Designing a nanobody against a gamma-butyrobetaine hydroxylase-like domain

The chemical problem at this site was to satisfy a surface of mixed character: a strand rich in polar and basic side chains, a hydrophobic patch beside it, and loops near both ends of the chain. The target was a gamma-butyrobetaine hydroxylase-like N-terminal domain-containing protein from Gemmatimonadota, and the binder was a nanobody. All structures and binding effects described here were computed, and none was measured.

Target sequence: MTESRIPKQIHRGERYIEITWDDDHKGRYSARELRLRCPCARCRDEMTGLPLLDPDTVPDDISPLKVSLVGSYAIRIDWNDGHSTGIYTYDFLHAICPCEECSKESGERGAGSRPLPS

Starting nanobody: QVQLVESGGGLVQPGGSLRLSCAASGFTSNVIYIAWFRQAPGKEREGVSWLRMYGGRTTYVDSVKDRFTISRHNANNTVYLQMNMLKPEDTAIYYCAAKIFDVGDTTIKPTWYWGQGTQVTVSS

In silico complex, binder last:
């Protein structure tokens, strides 16, 4: 089980969210990918985990309008299609980080020494 | 406004113990870490111990591991550093610090906020 990562920085772009993690690697999440992976009960079946969200209903110009902190563990994203109910935990965002290093099976990501917070 | 006030410093003989306290006010859900740093005379400030607010994980610099313990008491909003088996090289001003997300229009980025410091002197 990998240890939880904490963002050093969260940047909201027009069509993406970029997270710099506390080990300094960066993940750039496309808006469409994040919207399609919204974890809320309207977008995913709680019992099966399967998507309820029809991808064809997500606009091509989907954009994050606002990012809000939820406790010390997550963000909420307000989308330009009116959707705002998804709570994206940092564990979830790290688990789906699109960078090549985060997707590797051999990455005992966080298994070695961790940098001290600076 | 986050305010951090340290207390509990003093003079102690080698091998002794002290317990530092950090009274935090203005505490919010956007705090990532509460931590202790120290600065010895003529040296740069260095991190000593960190308490991660989510999950409560503690981290220590190697030189104090197994001697110092960081803890929090939620009921009185106070963070402590228990320092045991003190050595002359632990002599320093100890600072309580909080790493807090600053929320801007497009960027959320952490900043450290600092207390005034409390002196710890370990001398025979």
């Amino acid at each position: 089980m990998t240890e939880s990562r904490i963002p050093k920085q969260i940047h909201r772009g027009e069509r993406y969210i970029e997270i710099t993690w506390d080990d300094d690697h960066k993940g750039r999440y496309s808006a469409r990918e994040l919207r399609l992976r919204c974890p809320c009960a309207r977008c995913r079946d709680e019992m099966t985990g399967l998507p309820l969200l029809d991808p064809d209903t997500v606009p091509d110009d989907i954009s994050p309008l606002k990012v809000s902190l939820v406790g010390s563990y997550a963000i909420r994203i307000d989308w330009n299609d009116g959707h705002s109910t998804g709570i994206y935990t940092y564990d979830f965002l790290h688990a789906i980080c699109p960078c090549e290093e985060c997707s590797k099976e051999s990455g005992e990501r966080g298994a070695g020494s961790r940098p001290l917070p600076s | 406004q986050v305010q951090l006030v340290e207390s509990g410093g003093g003079l102690v003989q080698p091998g002794g113990s002290l317990r530092l306290s950090c009274a935090a006010s203005g505490f919010t859900s956007n705090v990532i870490y509460i931590a202790w740093f120290r600065q010895a005379p003529g040296k740069e400030r260095e991190g000593v111990s960190w308490l991660r607010m989510y999950g409560g994980r503690t981290t220590y610099v190697d030189s104090v591991k197994d001697r110092f313990t960081i803890s929090r008491h939620n009921a009185n909003n106070t963070v402590y550093l228990q320092m045991n088996m003190l050595k002359p090289e632990d002599t320093a001003i100890y600072y309580c610090a909080a790493k807090i997300f600053d929320v801007g229009d497009t960027t959320i980025k952490p900043t450290w906020y600092w207390g005034q410091g409390t002196q710890v002197t370990v001398s025979s």

Numbering runs sequentially along each chain, without an antibody scheme. In the starting model, the nanobody's CDR3 ran along the target's strand from K8 to R12 and reached its hydrophobic V67 and L69. CDR1 and CDR2 met the target's N-terminal segment, its G71 to Y73 turn and its C-terminal tail. Each design was made from the best one so far, called the reference, and compared with it.

The R52N design was evaluated, and the predicted effect was strongly detrimental. In CDR2, R52 had donated a hydrogen bond to the backbone of the target's S4 and rested against its I6. With asparagine, the nanobody could not be placed reliably. The shorter, neutral side chain presumably lacked the reach to do both jobs.

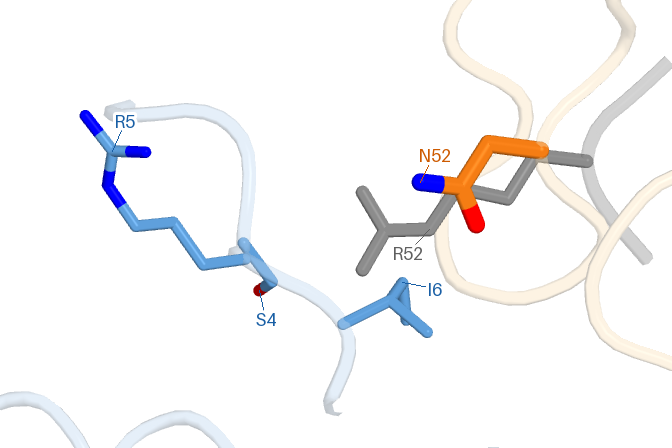
R52N, with the old side chain in gray, the new one in orange and the target's S4, R5 and I6 in blue. Only one of the repeated predictions is pictured each time, with dashes for its possible hydrogen bonds; the description keeps to bonds found in a majority of the models.

D105R was predicted to impair binding severely. D105, in CDR3, had made a backbone hydrogen bond to the target's R12, and the new design gave no trustworthy model of the complex. Arginine has the same backbone, so that bond alone did not explain the loss. Giving up an acid near a basic strand, and here reversing its charge, may have mattered.

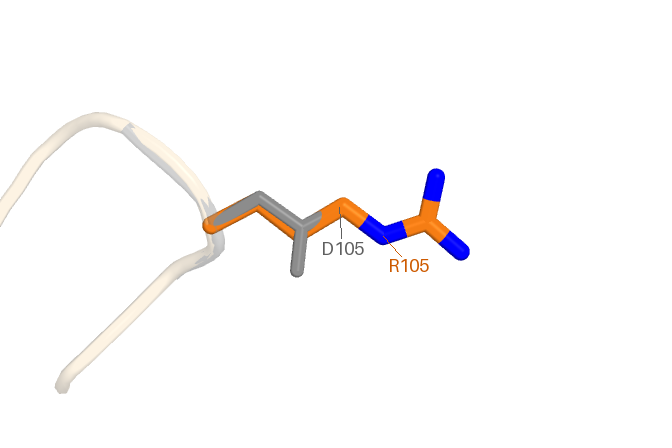
D105R, with no target residue near enough to be drawn.

Against the target, the I108N form was predicted to perform far worse than the reference. I108 of CDR3 had paired its backbone with the target's I10 while its side chain lay against V67 and L69. No dependable binding mode remained, plausibly because an amide is a poor replacement for a branched hydrocarbon on such a greasy patch.

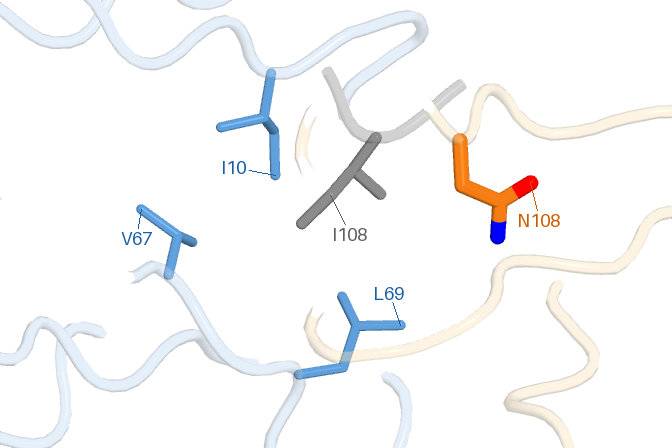
I108N laid onto the earlier design's pose, with the target's I10, V67 and L69.

For Y54S/K109L, the computed verdict was strongly unfavorable. The ring of Y54 in CDR2 had covered the target's S72 and Y73, whereas K109 in CDR3 only grazed K8 and Q9. The position of the nanobody became uncertain. Removal of the ring seemed the likelier cause, but the two substitutions were not separated.

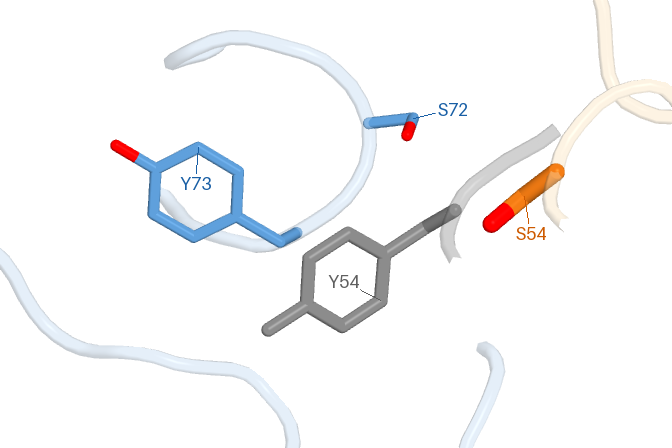
Y54S beside the target's S72 and Y73.

Y33D was expected to make little difference to binding. Y33 in CDR1 had leaned on the target's P117, while the aspartate found no lasting partner, and the nanobody's W50 also lost its contacts with L116 and P117. That so much could go at so little cost suggested that this part of the tail contributed little. The starting design remained the reference.

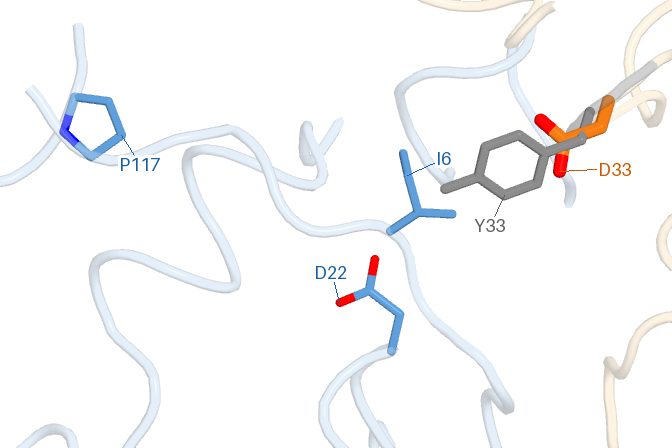
Y33D with the target's I6, D22 and P117.

The F101W form was modelled as binding worse than the reference. F101 in CDR3 had sat against the target's P7 and L69, and with tryptophan the complex could not be modelled with confidence. Both residues are aromatic, so the result hinted at a space that fitted the shape of a phenyl ring closely.

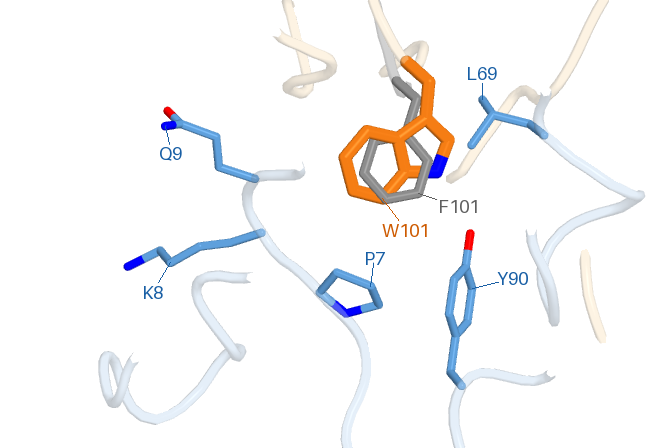
F101W among the target's P7, K8, Q9, L69 and Y90.

R52G/F101V/D105S was assessed, and the prediction was a large loss. It removed the arginine that reached the target's S4 and I6, shrank the side chain against P7 and L69, and took away the acid near R12. No reliable pose emerged. Each position had already proved sensitive alone, so none could be singled out.

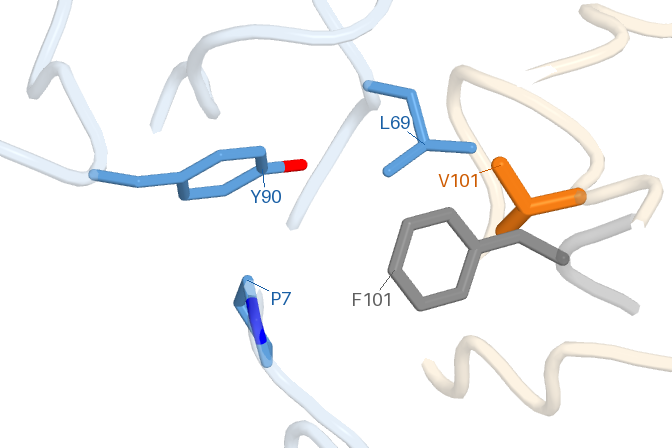
F101V laid onto the earlier design's pose, with the target's P7, L69 and Y90.

M53I/P110L was predicted to improve binding. In CDR2, M53 had only brushed the target's S72, and isoleucine made no persistent contact. In CDR3, P110 had rested against the target's K8, and leucine kept that contact while adding a hydrogen bond between the two backbones. Proline has no amide hydrogen to donate, so replacing it may have extended the strand pairing, although the pair of substitutions shared the credit. The nanobody's F101 also gained the target's Y90, while Y33 and W50 lost some of their hold on the tail. This design became the reference, and in its model the nanobody's D105 formed a salt bridge with R12.

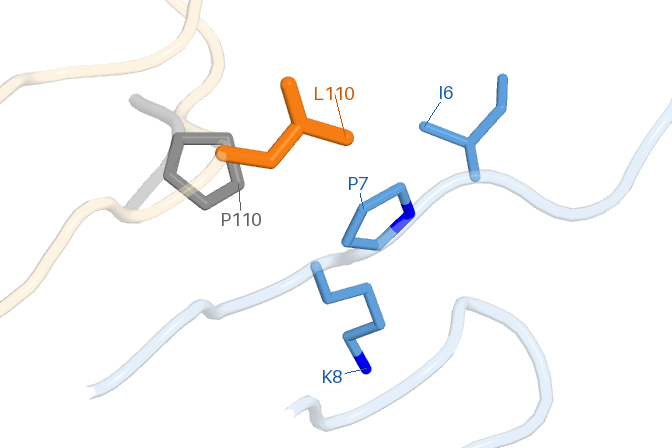
P110L alongside the target's I6, P7 and K8.

Against the target, V103W/T106Y was expected to perform far worse than the reference. In CDR3, tryptophan touched the target's L69 as valine had, and tyrosine kept the backbone pairing with R12 while adding contact with that residue and a backbone hydrogen bond to H11. The nanobody's S29, V31 and F101 gained contacts too. However, F101 left the target's Y90, I108 left L69, and the salt bridge from D105 to R12 disappeared. Two bulky rings may have displaced interactions worth more than those they created.

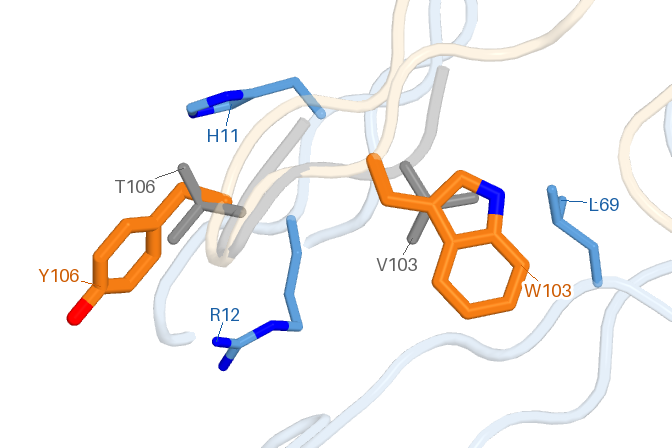
V103W and T106Y with the target's H11, R12 and L69.

The computed effect of D105Q/I108V/L110E was strongly detrimental. It neutralized the partner of the target's R12, trimmed the side chain against V67 and L69, and put a charge where leucine had lain along K8. The nanobody no longer had a well-defined placement, and any of the three substitutions could have been responsible.

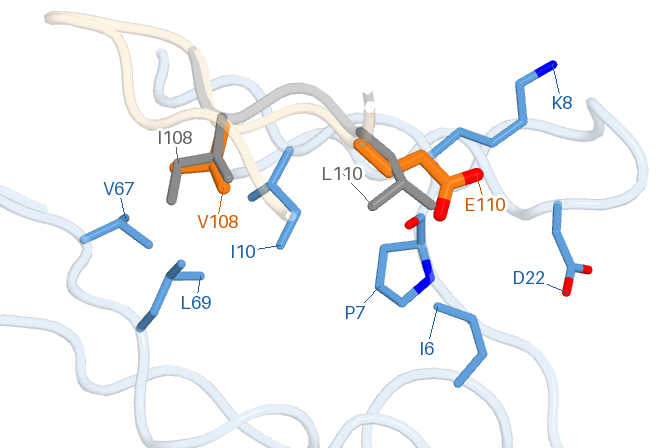
I108V and L110E with target residues including K8, I10, V67 and L69.

F101L/K109Y/L110I was computed to weaken binding greatly. Yet L101 still met the target's P7, L69 and Y90, Y109 skimmed K8 and Q9 as lysine had, and I110 kept both contacts with K8. The one evident loss was the salt bridge between the nanobody's D105 and the target's R12. The contacts did not account well for so large a drop.

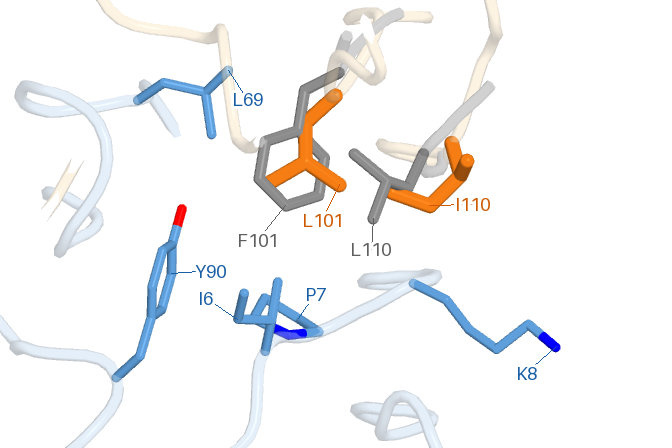
F101L and L110I with the target's I6, P7, K8, L69 and Y90.

The R52Q/T106N/L110V form was predicted to fare worse than the reference. Glutamine gave up the contact that R52 had with the target's I6. N106 kept its backbone pairing with R12 and added contacts with H11 and R12, and V110 preserved those with K8, but D105 again lost its salt bridge. The result fitted a preference for arginine at position 52 without isolating it.

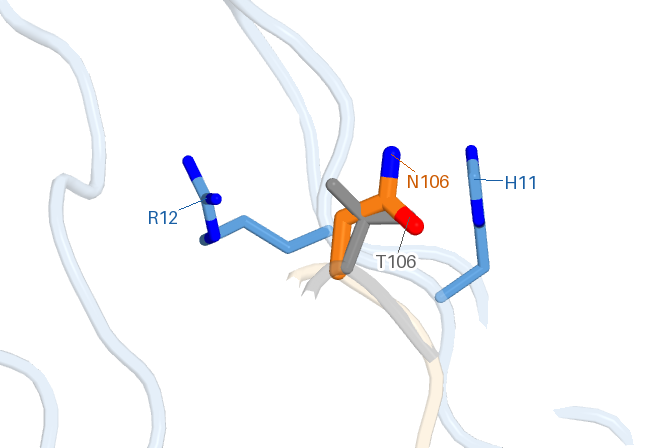
T106N next to the target's H11 and R12.

G55R/R57N/T107I was evaluated, and the predicted effect was beneficial. In CDR2, neither glycine nor arginine at position 55 engaged the target consistently, and R57N gave up only a faint contact with its E3. In CDR3, T107 had touched the target's Q9 and hydrogen-bonded to H11, whereas isoleucine lay against both. The nanobody's V31 also gained a backbone hydrogen bond to S72. Isoleucine favors strand conformations and offers more nonpolar surface, which made it an attractive explanation, though it was never tried alone. All three substitutions were carried into the new reference.

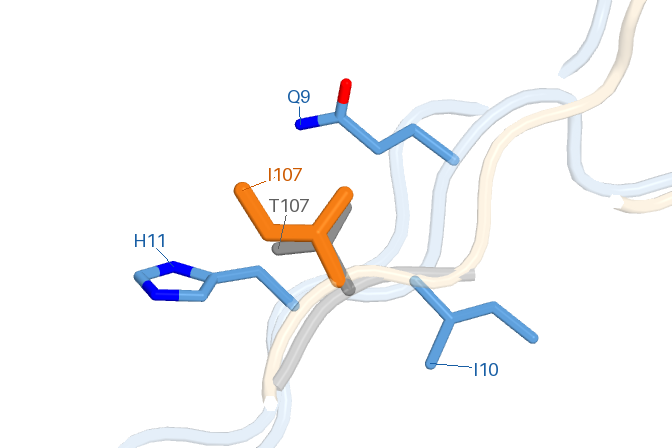
T107I against the target's Q9, I10 and H11.

K109R left predicted binding about where it was. Lysine had been at the fringe of the target's K8 and Q9, and arginine formed a hydrogen bond to Q9. An exposed polar bond competes with water and may have earned little. The substitution was not kept.

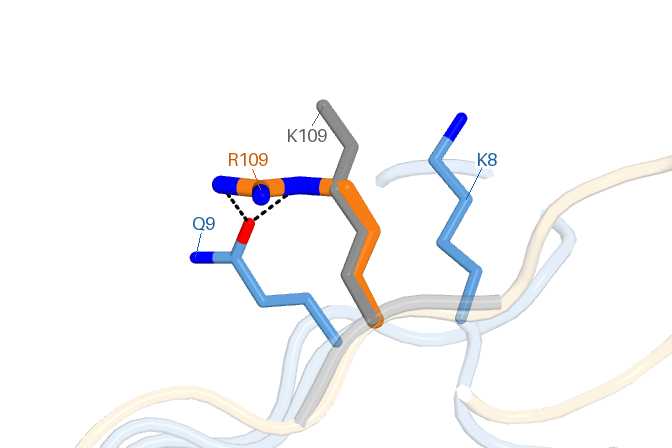
K109R near the target's K8 and Q9.

Against the target, the Y54F form was computed to perform worse than the reference. Phenylalanine retained the contact with the target's Y73 but not that with S72, and the nanobody's V31 lost its backbone hydrogen bond to S72. Since only a hydroxyl had been removed, that group seemed to help seat the nanobody on this turn.

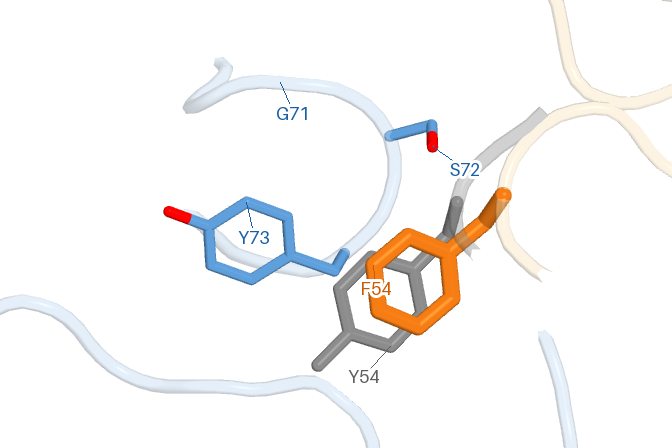
Y54F with the target's G71, S72 and Y73.

For V31N, the predicted effect was inconsequential. This CDR1 position exchanged its backbone hydrogen bond to the target's S72 for a glancing contact, while the nanobody's Y54 picked up a backbone hydrogen bond to the same serine. One bond may simply have compensated for the other, and the reference stayed unchanged.

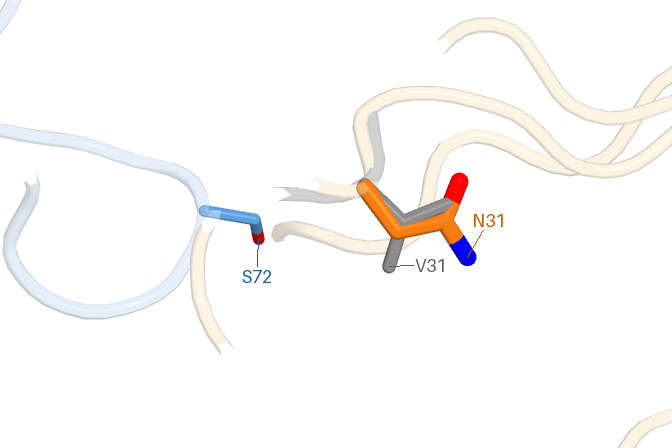
V31N beside the target's S72.

T106D was expected to strengthen binding. Aspartate kept the backbone pairing that threonine had with the target's R12 and added a salt bridge to it, and the nanobody's S29 gained contact with L69. Tyrosine and asparagine had also reached R12 from this position, in combined designs that fared worse, but neither carried a charge. Here the substitution stood alone, and charge complementarity was the natural inference. It was adopted into the reference.

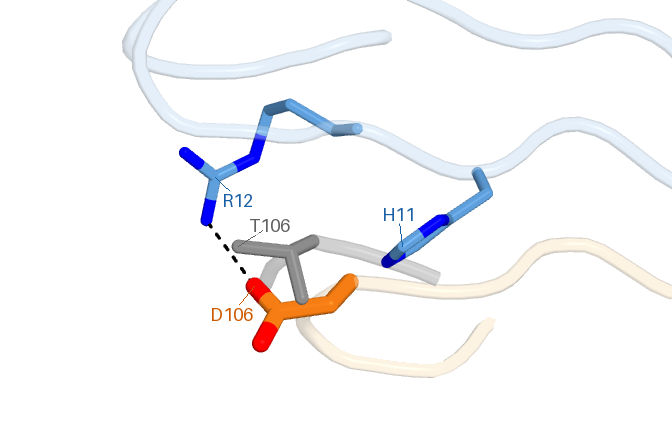
T106D with the target's H11 and R12.

The F101V/D105F form was predicted to bind far worse than the reference. F101 had covered the target's P7 and L69, while D105 by now had only marginal contact with R12. No credible binding mode survived. A smaller side chain may have left the hydrophobic patch underfilled, but every design replacing D105 had also lost its pose, so the blame could not be assigned.

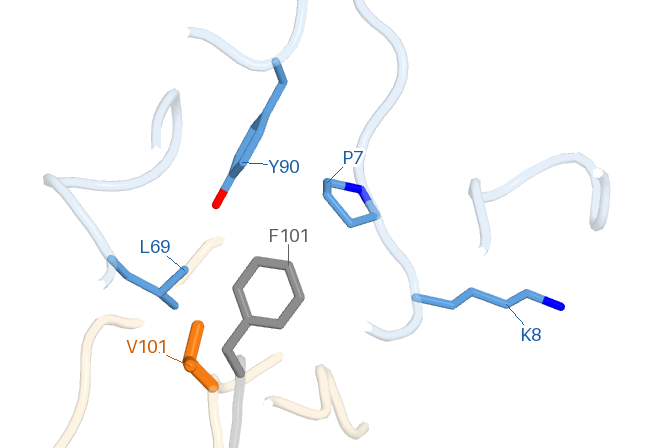
F101V with the target's P7, K8, L69 and Y90.

The best design overall was the one completed by T106D, carrying M53I/G55R/R57N/T106D/T107I/P110L relative to the start. It was predicted to bind far better than the starting nanobody, although its modelled interface was only moderately confident.

Final nanobody: QVQLVESGGGLVQPGGSLRLSCAASGFTSNVIYIAWFRQAPGKEREGVSWLRIYRGNTTYVDSVKDRFTISRHNANNTVYLQMNMLKPEDTAIYYCAAKIFDVGDDIIKLTWYWGQGTQVTVSS

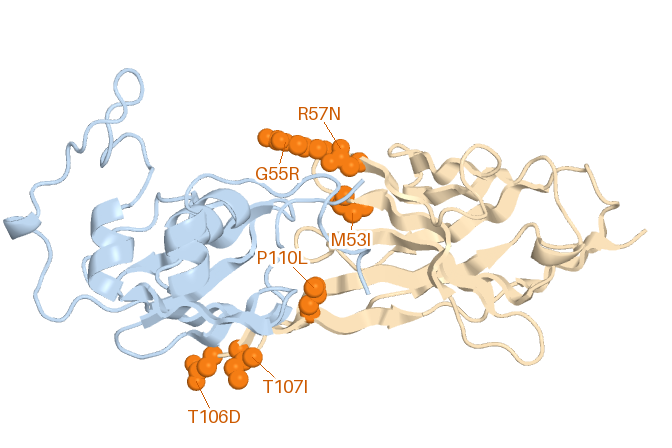
The whole final complex, with the target in pale blue, the nanobody in pale orange and the side chains that differ from the start as orange spheres.

Taken together, the predictions favored a CDR3 that paired with the target's strand, binder positions 106, 108 and 110 bonding to the backbone of R12, I10 and K8. They favored an acid at 106 facing R12 and isoleucine at 108 against V67 and L69. Isoleucine at 107 and leucine at 110 also belonged to the best design, though each arrived with other substitutions. Phenylalanine was preferred at 101 against the target's P7 and L69, and aspartate at 105 was worth keeping despite its slight contact in the later models. In CDR2, the predictions favored tyrosine at 54 beside the target's Y73 and a long, basic side chain at 52, where arginine finally bridged to E3 and bonded to the backbone of S72. Binder positions 31, 33 and 109 tolerated the single substitutions tried. The changes to avoid were a polar residue at 108, a positive charge at 105, a shorter side chain at 52, loss of the hydroxyl at 54, a larger ring at 101, and bulky aromatics placed together at 103 and 106.